# Minibinder substitutions against FMN dependent NADH:quinone oxidoreductase

Target, FMN dependent NADH:quinone oxidoreductase from Actinomycetota: MTHLLHLDSSARRDSFSRQLTARFAESWRAAHPGAEYTYRDLAADPVPLIGEAWTEICDHLLAHGLTDPARYPEAVRTDAQRAAWAVVSPLLDELLAADLVLIGAPMYNFSVPAALKAWIDQVTFPRMSLAGRAFVVANARGGSYGPGTPREAFDHQERYLRDFFAGHYDVTDVTFVNSELTNAVVDPTLSELDGKRLASHAAALAAVDRLAS

Starting minibinder: SKKLDESLAKLLINILKALLADADDQYDKVTNNGVPDELLDRFFDIRDTAEDYLEKLQNGEYVEPQDVYDLAMEFEDTMDKIFEFIREAKANQ

Every structure and binding outcome described here is predicted by computation, not measured.

## D5Y + A72M

What happens when the binder takes D5Y in its opening loop and A72M in helix 3?

Prediction: D5Y + A72M is expected to hurt. In the parent, the best design so far, D5 forms a salt bridge with target R23, though it lies near the like charge of target E26. Binder A72 just grazes target A199 and A202. The mutant cannot be placed confidently, so a lost charge pair and crowding by methionine are only possible causes.

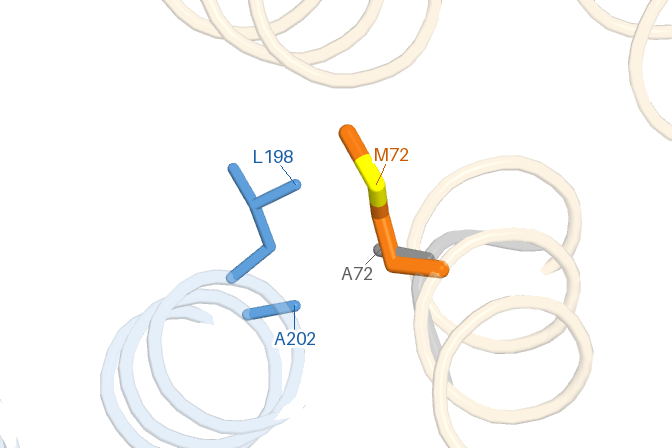
A72M beside target L198 and A202, with the old side chain gray, the new one orange and target residues blue. Each close-up shows one of several predicted models, with close polar atoms joined by dashes; some don't hold up in repeat predictions, and the text doesn't count them.

## Q26H + M73F

How does the binder fare with Q26H in helix 1 and M73F in helix 3?

Prediction: With Q26H + M73F, predicted affinity decreases. The parent's Q26 hydrogen bonds to the backbone of target S191, and its M73 rests against target A203. Rigid rings may fit these spots less well than flexible chains, but the model offers no reliable complex to check this against.

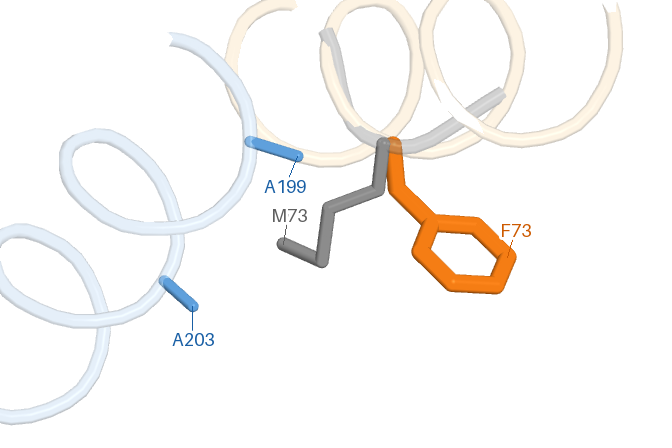
M73F, overlaid on the parent's pose, near target A199 and A203.

## L11W + E76Q

What follows from L11W in helix 1 together with E76Q in helix 3?

Prediction: The L11W + E76Q mutant is less likely to bind, by the model, and its position on the target is uncertain. Binder L11 lies against target R23, while binder E76 touches target G195, K196 and A199 and pairs with the lysine's charge. Tryptophan adds bulk and glutamine removes a charge, and either could be responsible.

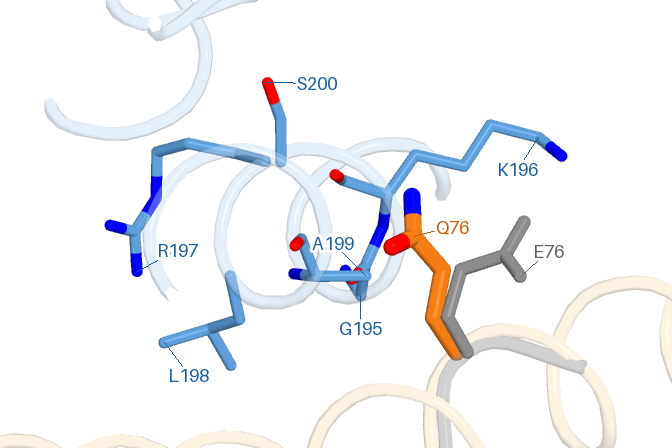
E76Q, superimposed on the parent's pose, with the target stretch from G195 to S200.

## E76L

What does E76L do on its own?

Prediction: E76L is inferior by the score, and no dependable binding mode emerges. Leucine cannot keep the glutamate's salt bridge to target K196. It plausibly fills much the same space while offering that charged neighbor nothing in return.

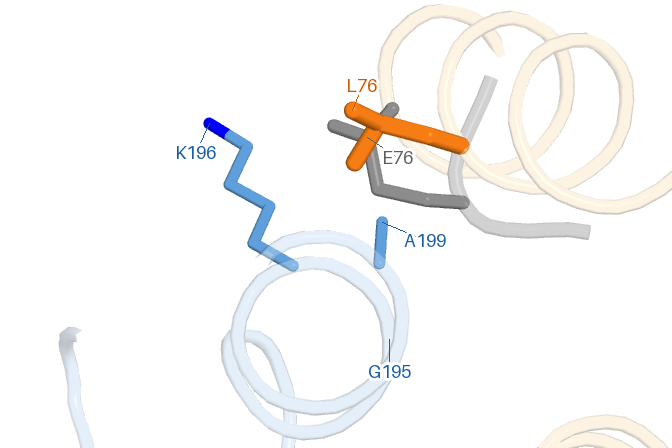
E76L with target G195, K196 and A199.

## L19V + Y69L

What is the effect of two smaller side chains, L19V in helix 1 and Y69L in helix 3?

Prediction: L19V + Y69L lowers predicted affinity and leaves the complex poorly defined. Binder L19 only brushes target L198, whereas binder Y69 covers target A202, L205 and A206 and hydrogen bonds to target D209. Losing the ring and its hydroxyl seems the likelier cost, though the pair does not separate the two substitutions.

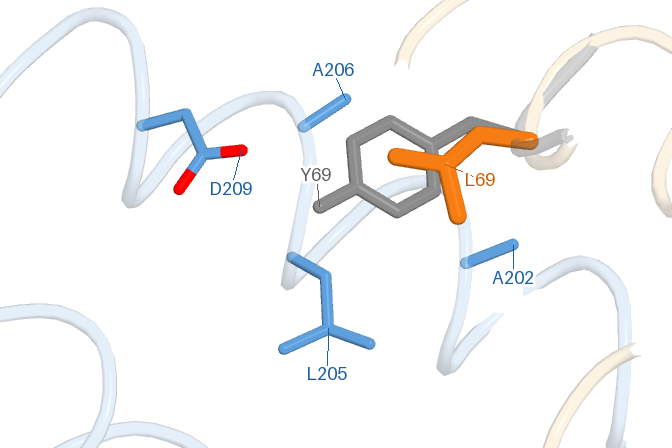
Y69L, laid onto the parent's pose, with target A202, L205, A206 and D209.

## L11D + D22N

How does helix 1 respond to gaining an acid through L11D and losing one through D22N?

Prediction: L11D + D22N is expected to hurt, and the model finds no convincing placement. Binder D22 sits against target D194, so asparagine should in principle ease a repulsion. Aspartate at binder position 11, however, gives up leucine's nonpolar contact with target R23. That loss may outweigh any electrostatic benefit.

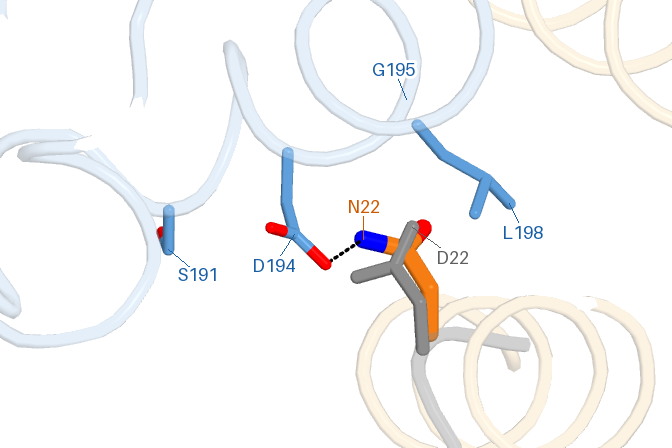
D22N among target S191, D194, G195 and L198.

## Y69I + E76G

What comes of combining Y69I and E76G in helix 3?

Prediction: With Y69I + E76G, predicted affinity increases, and this mutant becomes the parent. Binder I69 still meets target A202 and A206 but loses target L205 and the hydrogen bond to target D209. Binder G76 hardly touches the target, and the salt bridges from binder positions 76 and 5 are gone.

The gains lie elsewhere: binder L19 settles against target L198, binder D22 hydrogen bonds to the backbone of target G195, and binder D80 presses on target K196. Removing the side chain at position 76 may let the helices seat more closely, which leucine and glutamine would not allow, but glycine is not tested alone.

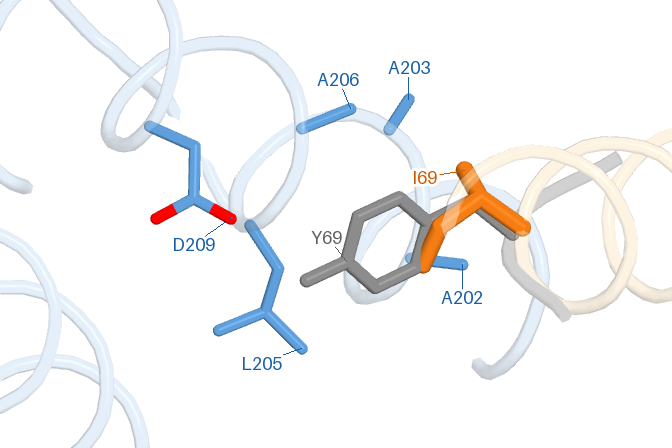
Y69I facing target A202, A203, L205, A206 and D209.

## A72L

What happens when A72L enlarges a side chain in helix 3?

Prediction: A72L is far inferior by the score. In the new parent, A72 sits directly against target L198, and with leucine the model no longer settles on a pose. The space probably suits only a small residue, which also fits the earlier mutant containing A72M.

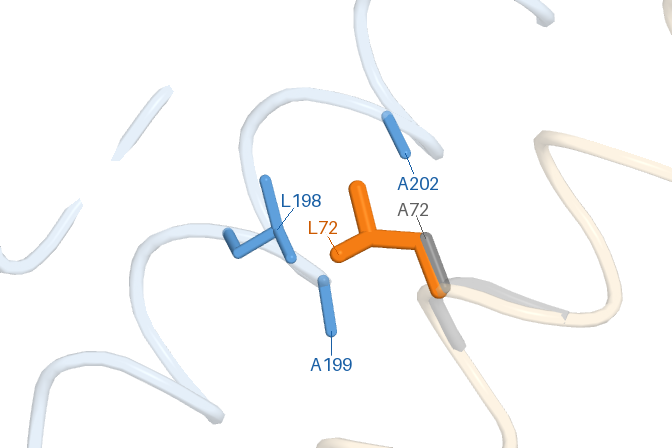
A72L, overlaid on the parent's pose, with target L198, A199 and A202.

## F83L

How does F83L, farther along helix 3, compare with the parent?

Prediction: F83L makes the design much less likely to bind, by the model. The parent's F83 ring lies against target E192. Leucine is also hydrophobic, so the ring's reach or flat face may be what matters, although the mutant has no trustworthy pose to show it.

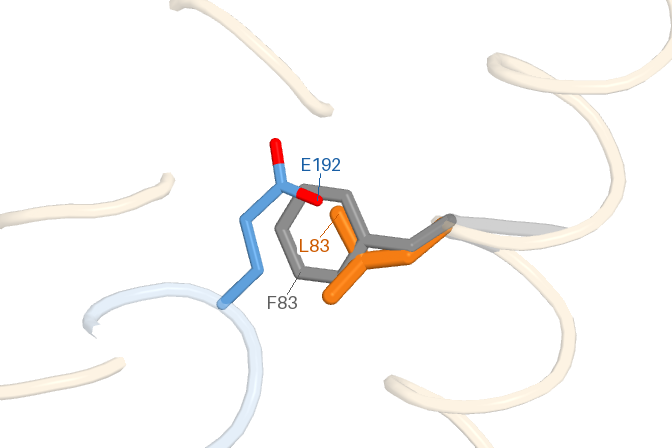
F83L, superimposed on the parent's pose, beside target E192.

## D80W

What does D80W do in helix 3?

Prediction: With D80W, predicted affinity decreases sharply, and the binder's placement becomes unreliable. Binder D80 both touches target K196 and supplies the only salt bridge to it now that binder E76 is gone. Tryptophan removes that charge and adds a large ring, and both changes could contribute.

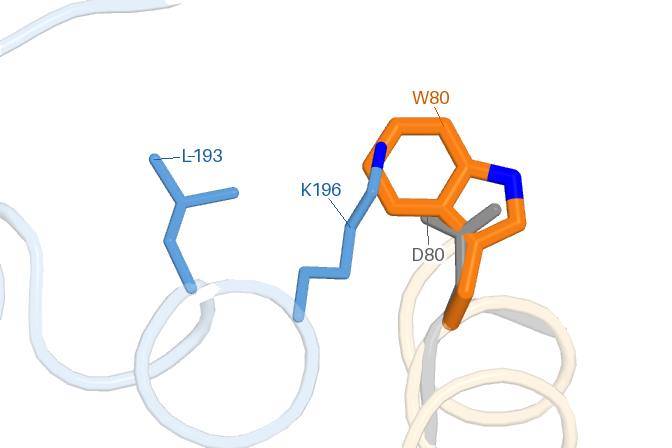
D80W, laid onto the parent's pose, near target L193 and K196.

## F75M + F83S

What if F75M and F83S replace two phenylalanines of helix 3?

Prediction: F75M + F83S is expected to hurt greatly, with no well-defined complex. The parent's F75 covers target G195, where the absence of a side chain exposes the backbone, and its F83 meets target E192. Given the F83L result, serine could account for the drop, so methionine's share is unknown.

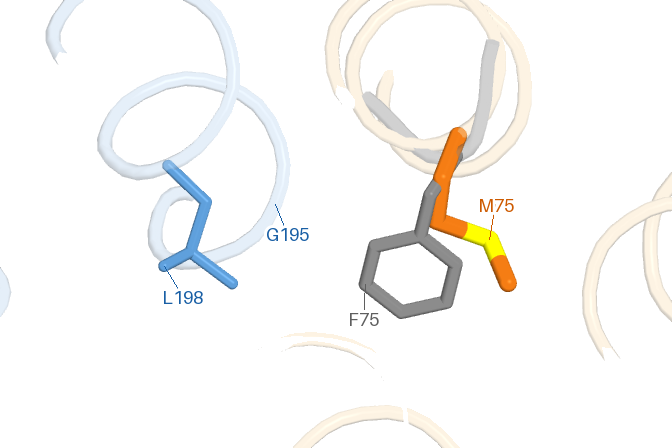
F75M with target G195 and L198.

## A18Q + D25K

How does the design fare with A18Q and D25K, both in helix 1?

Prediction: A18Q + D25K is far superior by the score, and both substitutions are carried forward. Where alanine only skims the surface, binder Q18 hydrogen bonds to target R197 and lies against target L198. Binder D25 has no consistent partner, and K25 makes only light contact with target S191. Binder Q26 also gains a hydrogen bond to that serine, while binder D22 stops pressing on target D194.

Glutamine seems to supply useful reach and a polar tip, and lysine may suit the acidic surroundings of target E192 and D194. The credit cannot be divided between them.

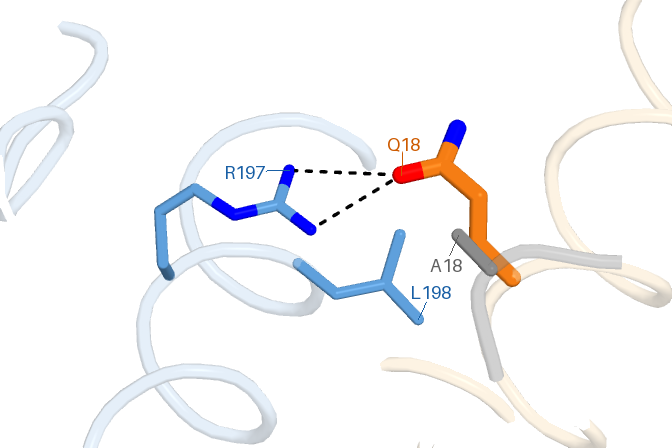
A18Q next to target R197 and L198.

## I69Y

What happens when I69Y returns the starting residue to helix 3?

Prediction: I69Y greatly increases predicted affinity, and the mutant becomes the parent. Isoleucine touches target A202 and A206, whereas tyrosine spans target L205, A206 and D209 and restores the hydrogen bond to that aspartate. Binder M73 also gains contact with target A199.

A ring tipped with a hydroxyl appears well matched to a nonpolar patch that ends in an acid. The result also suggests that the earlier gain from Y69I + E76G comes despite the isoleucine, although helix 1 differs between the two comparisons.

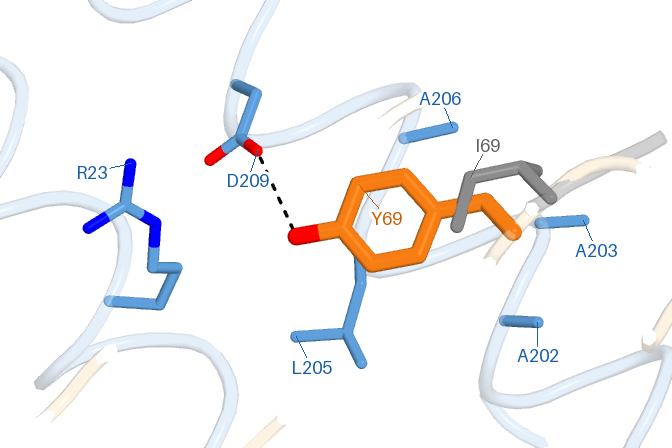
I69Y with target R23, A202, A203, L205, A206 and D209.

## L11I

What does a change of branching, L11I, do in helix 1?

Prediction: L11I leaves predicted affinity about the same, so the parent keeps leucine. Both isomers rest against target R23 and L205. A medium-sized nonpolar side chain appears sufficient here, with either shape.

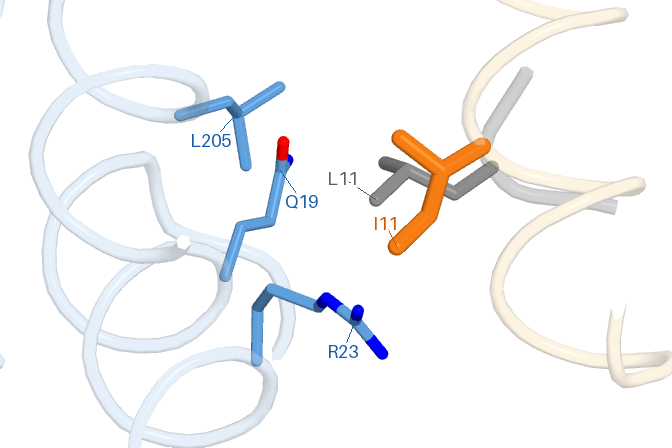
L11I near target Q19, R23 and L205.

## L19A

What is the effect of shortening a helix 1 side chain with L19A?

Prediction: L19A is roughly level with the parent by the score and is not adopted. Leucine packs against target L198, which alanine scarcely reaches. The contact seems dispensable, perhaps because binder Q18 and A72 also meet that residue in the parent.

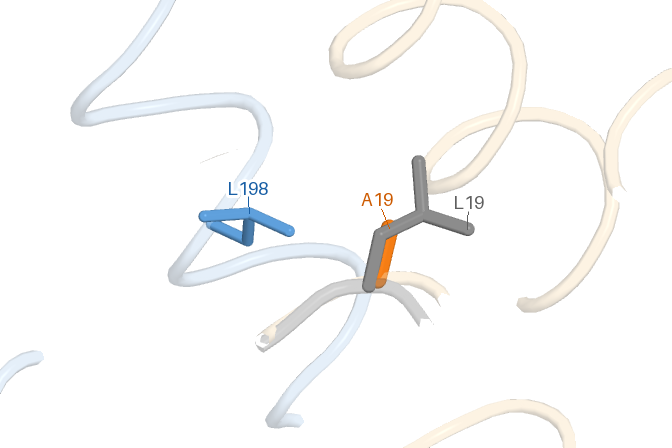
L19A beside target L198.

## S7K

How does the binder respond to S7K near the start of helix 1?

Prediction: The S7K mutant is about as likely to bind as the parent, by the model, and serine stays. A hydrogen bond to target E26 becomes a salt bridge with the same residue. One polar contact replaces another, and the cost of restraining a flexible lysine may offset the added attraction.

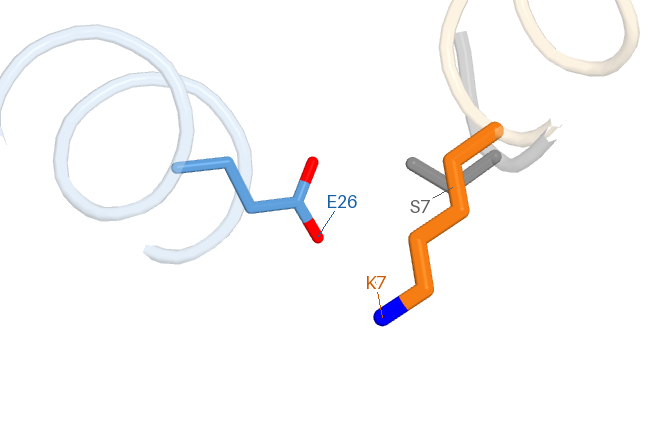
S7K with target E26.

## F75L

What follows from F75L in helix 3?

Prediction: F75L decreases predicted affinity. Phenylalanine lies over target G195, but leucine makes no lasting contact with the target. Helix 1 is affected too: binder L19 loses its packing with target L198, and binder K25 and Q26 each lose a hydrogen bond to target S191. The ring may therefore help position both binder helices.

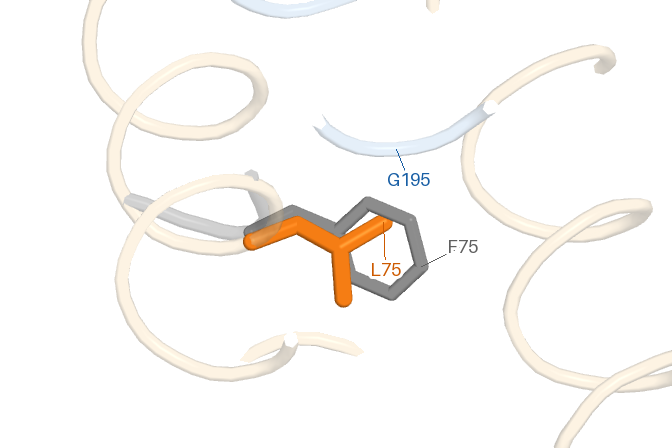
F75L opposite target G195.

## Q66F

What happens when Q66F adds a ring to helix 3?

Prediction: Q66F is expected neither to help nor to hurt appreciably, and the parent is retained. Glutamine just brushes target A206, while phenylalanine lies against target A206, D209 and R210. The contacts do not explain why the wider footprint brings no gain.

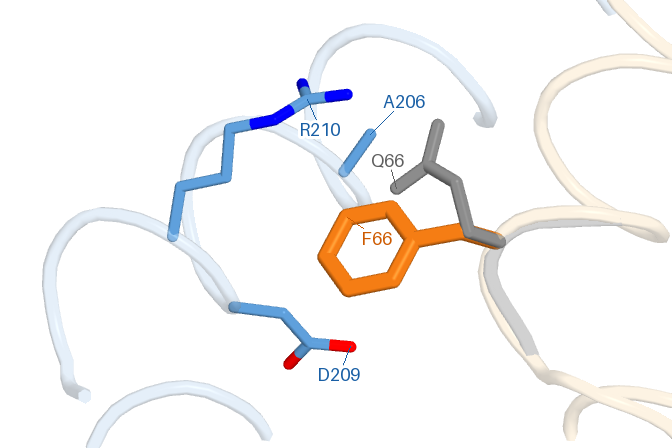
Q66F with target A206, D209 and R210.

## The resulting design

The best design overall is the starting binder with A18Q + D25K + E76G, position 69 having returned to tyrosine. It is far superior to the start by the score, and its interface is predicted with confidence.

Final sequence: SKKLDESLAKLLINILKQLLADADKQYDKVTNNGVPDELLDRFFDIRDTAEDYLEKLQNGEYVEPQDVYDLAMEFGDTMDKIFEFIREAKANQ

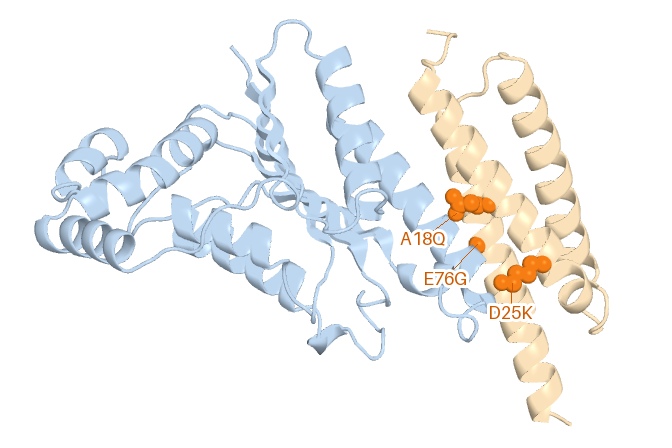
The whole final complex, with the target pale blue, the binder pale orange and side chains that differ from the start as orange spheres.

## What does this target want from a binder?

The predictions favor two binder helices lying along the target's helical stretch from S191 to D209. On binder helix 3 they favor aromatic residues: Y69 to cover target L205 and A206 and hydrogen bond to D209, F75 over target G195, and F83 against target E192. Between these, the preferred binder residues are small, A72 and G76, with an acidic D80 to pair with target K196.

On binder helix 1, the model favors Q18 and K25 as a pair. In the final complex, Q18 hydrogen bonds to target R197, K25 and Q26 do so to target S191, and the unvaried K29 forms a salt bridge with target E192. Leucine or isoleucine serves at binder position 11, and positions 7, 19 and 66 tolerate the single substitutions tried.

The predictions argue against trading the rings at binder positions 69, 75 and 83 for aliphatic side chains, enlarging position 72, putting leucine at 76, or replacing D80 with a bulky neutral residue. An added contact alone is no assurance of higher predicted affinity.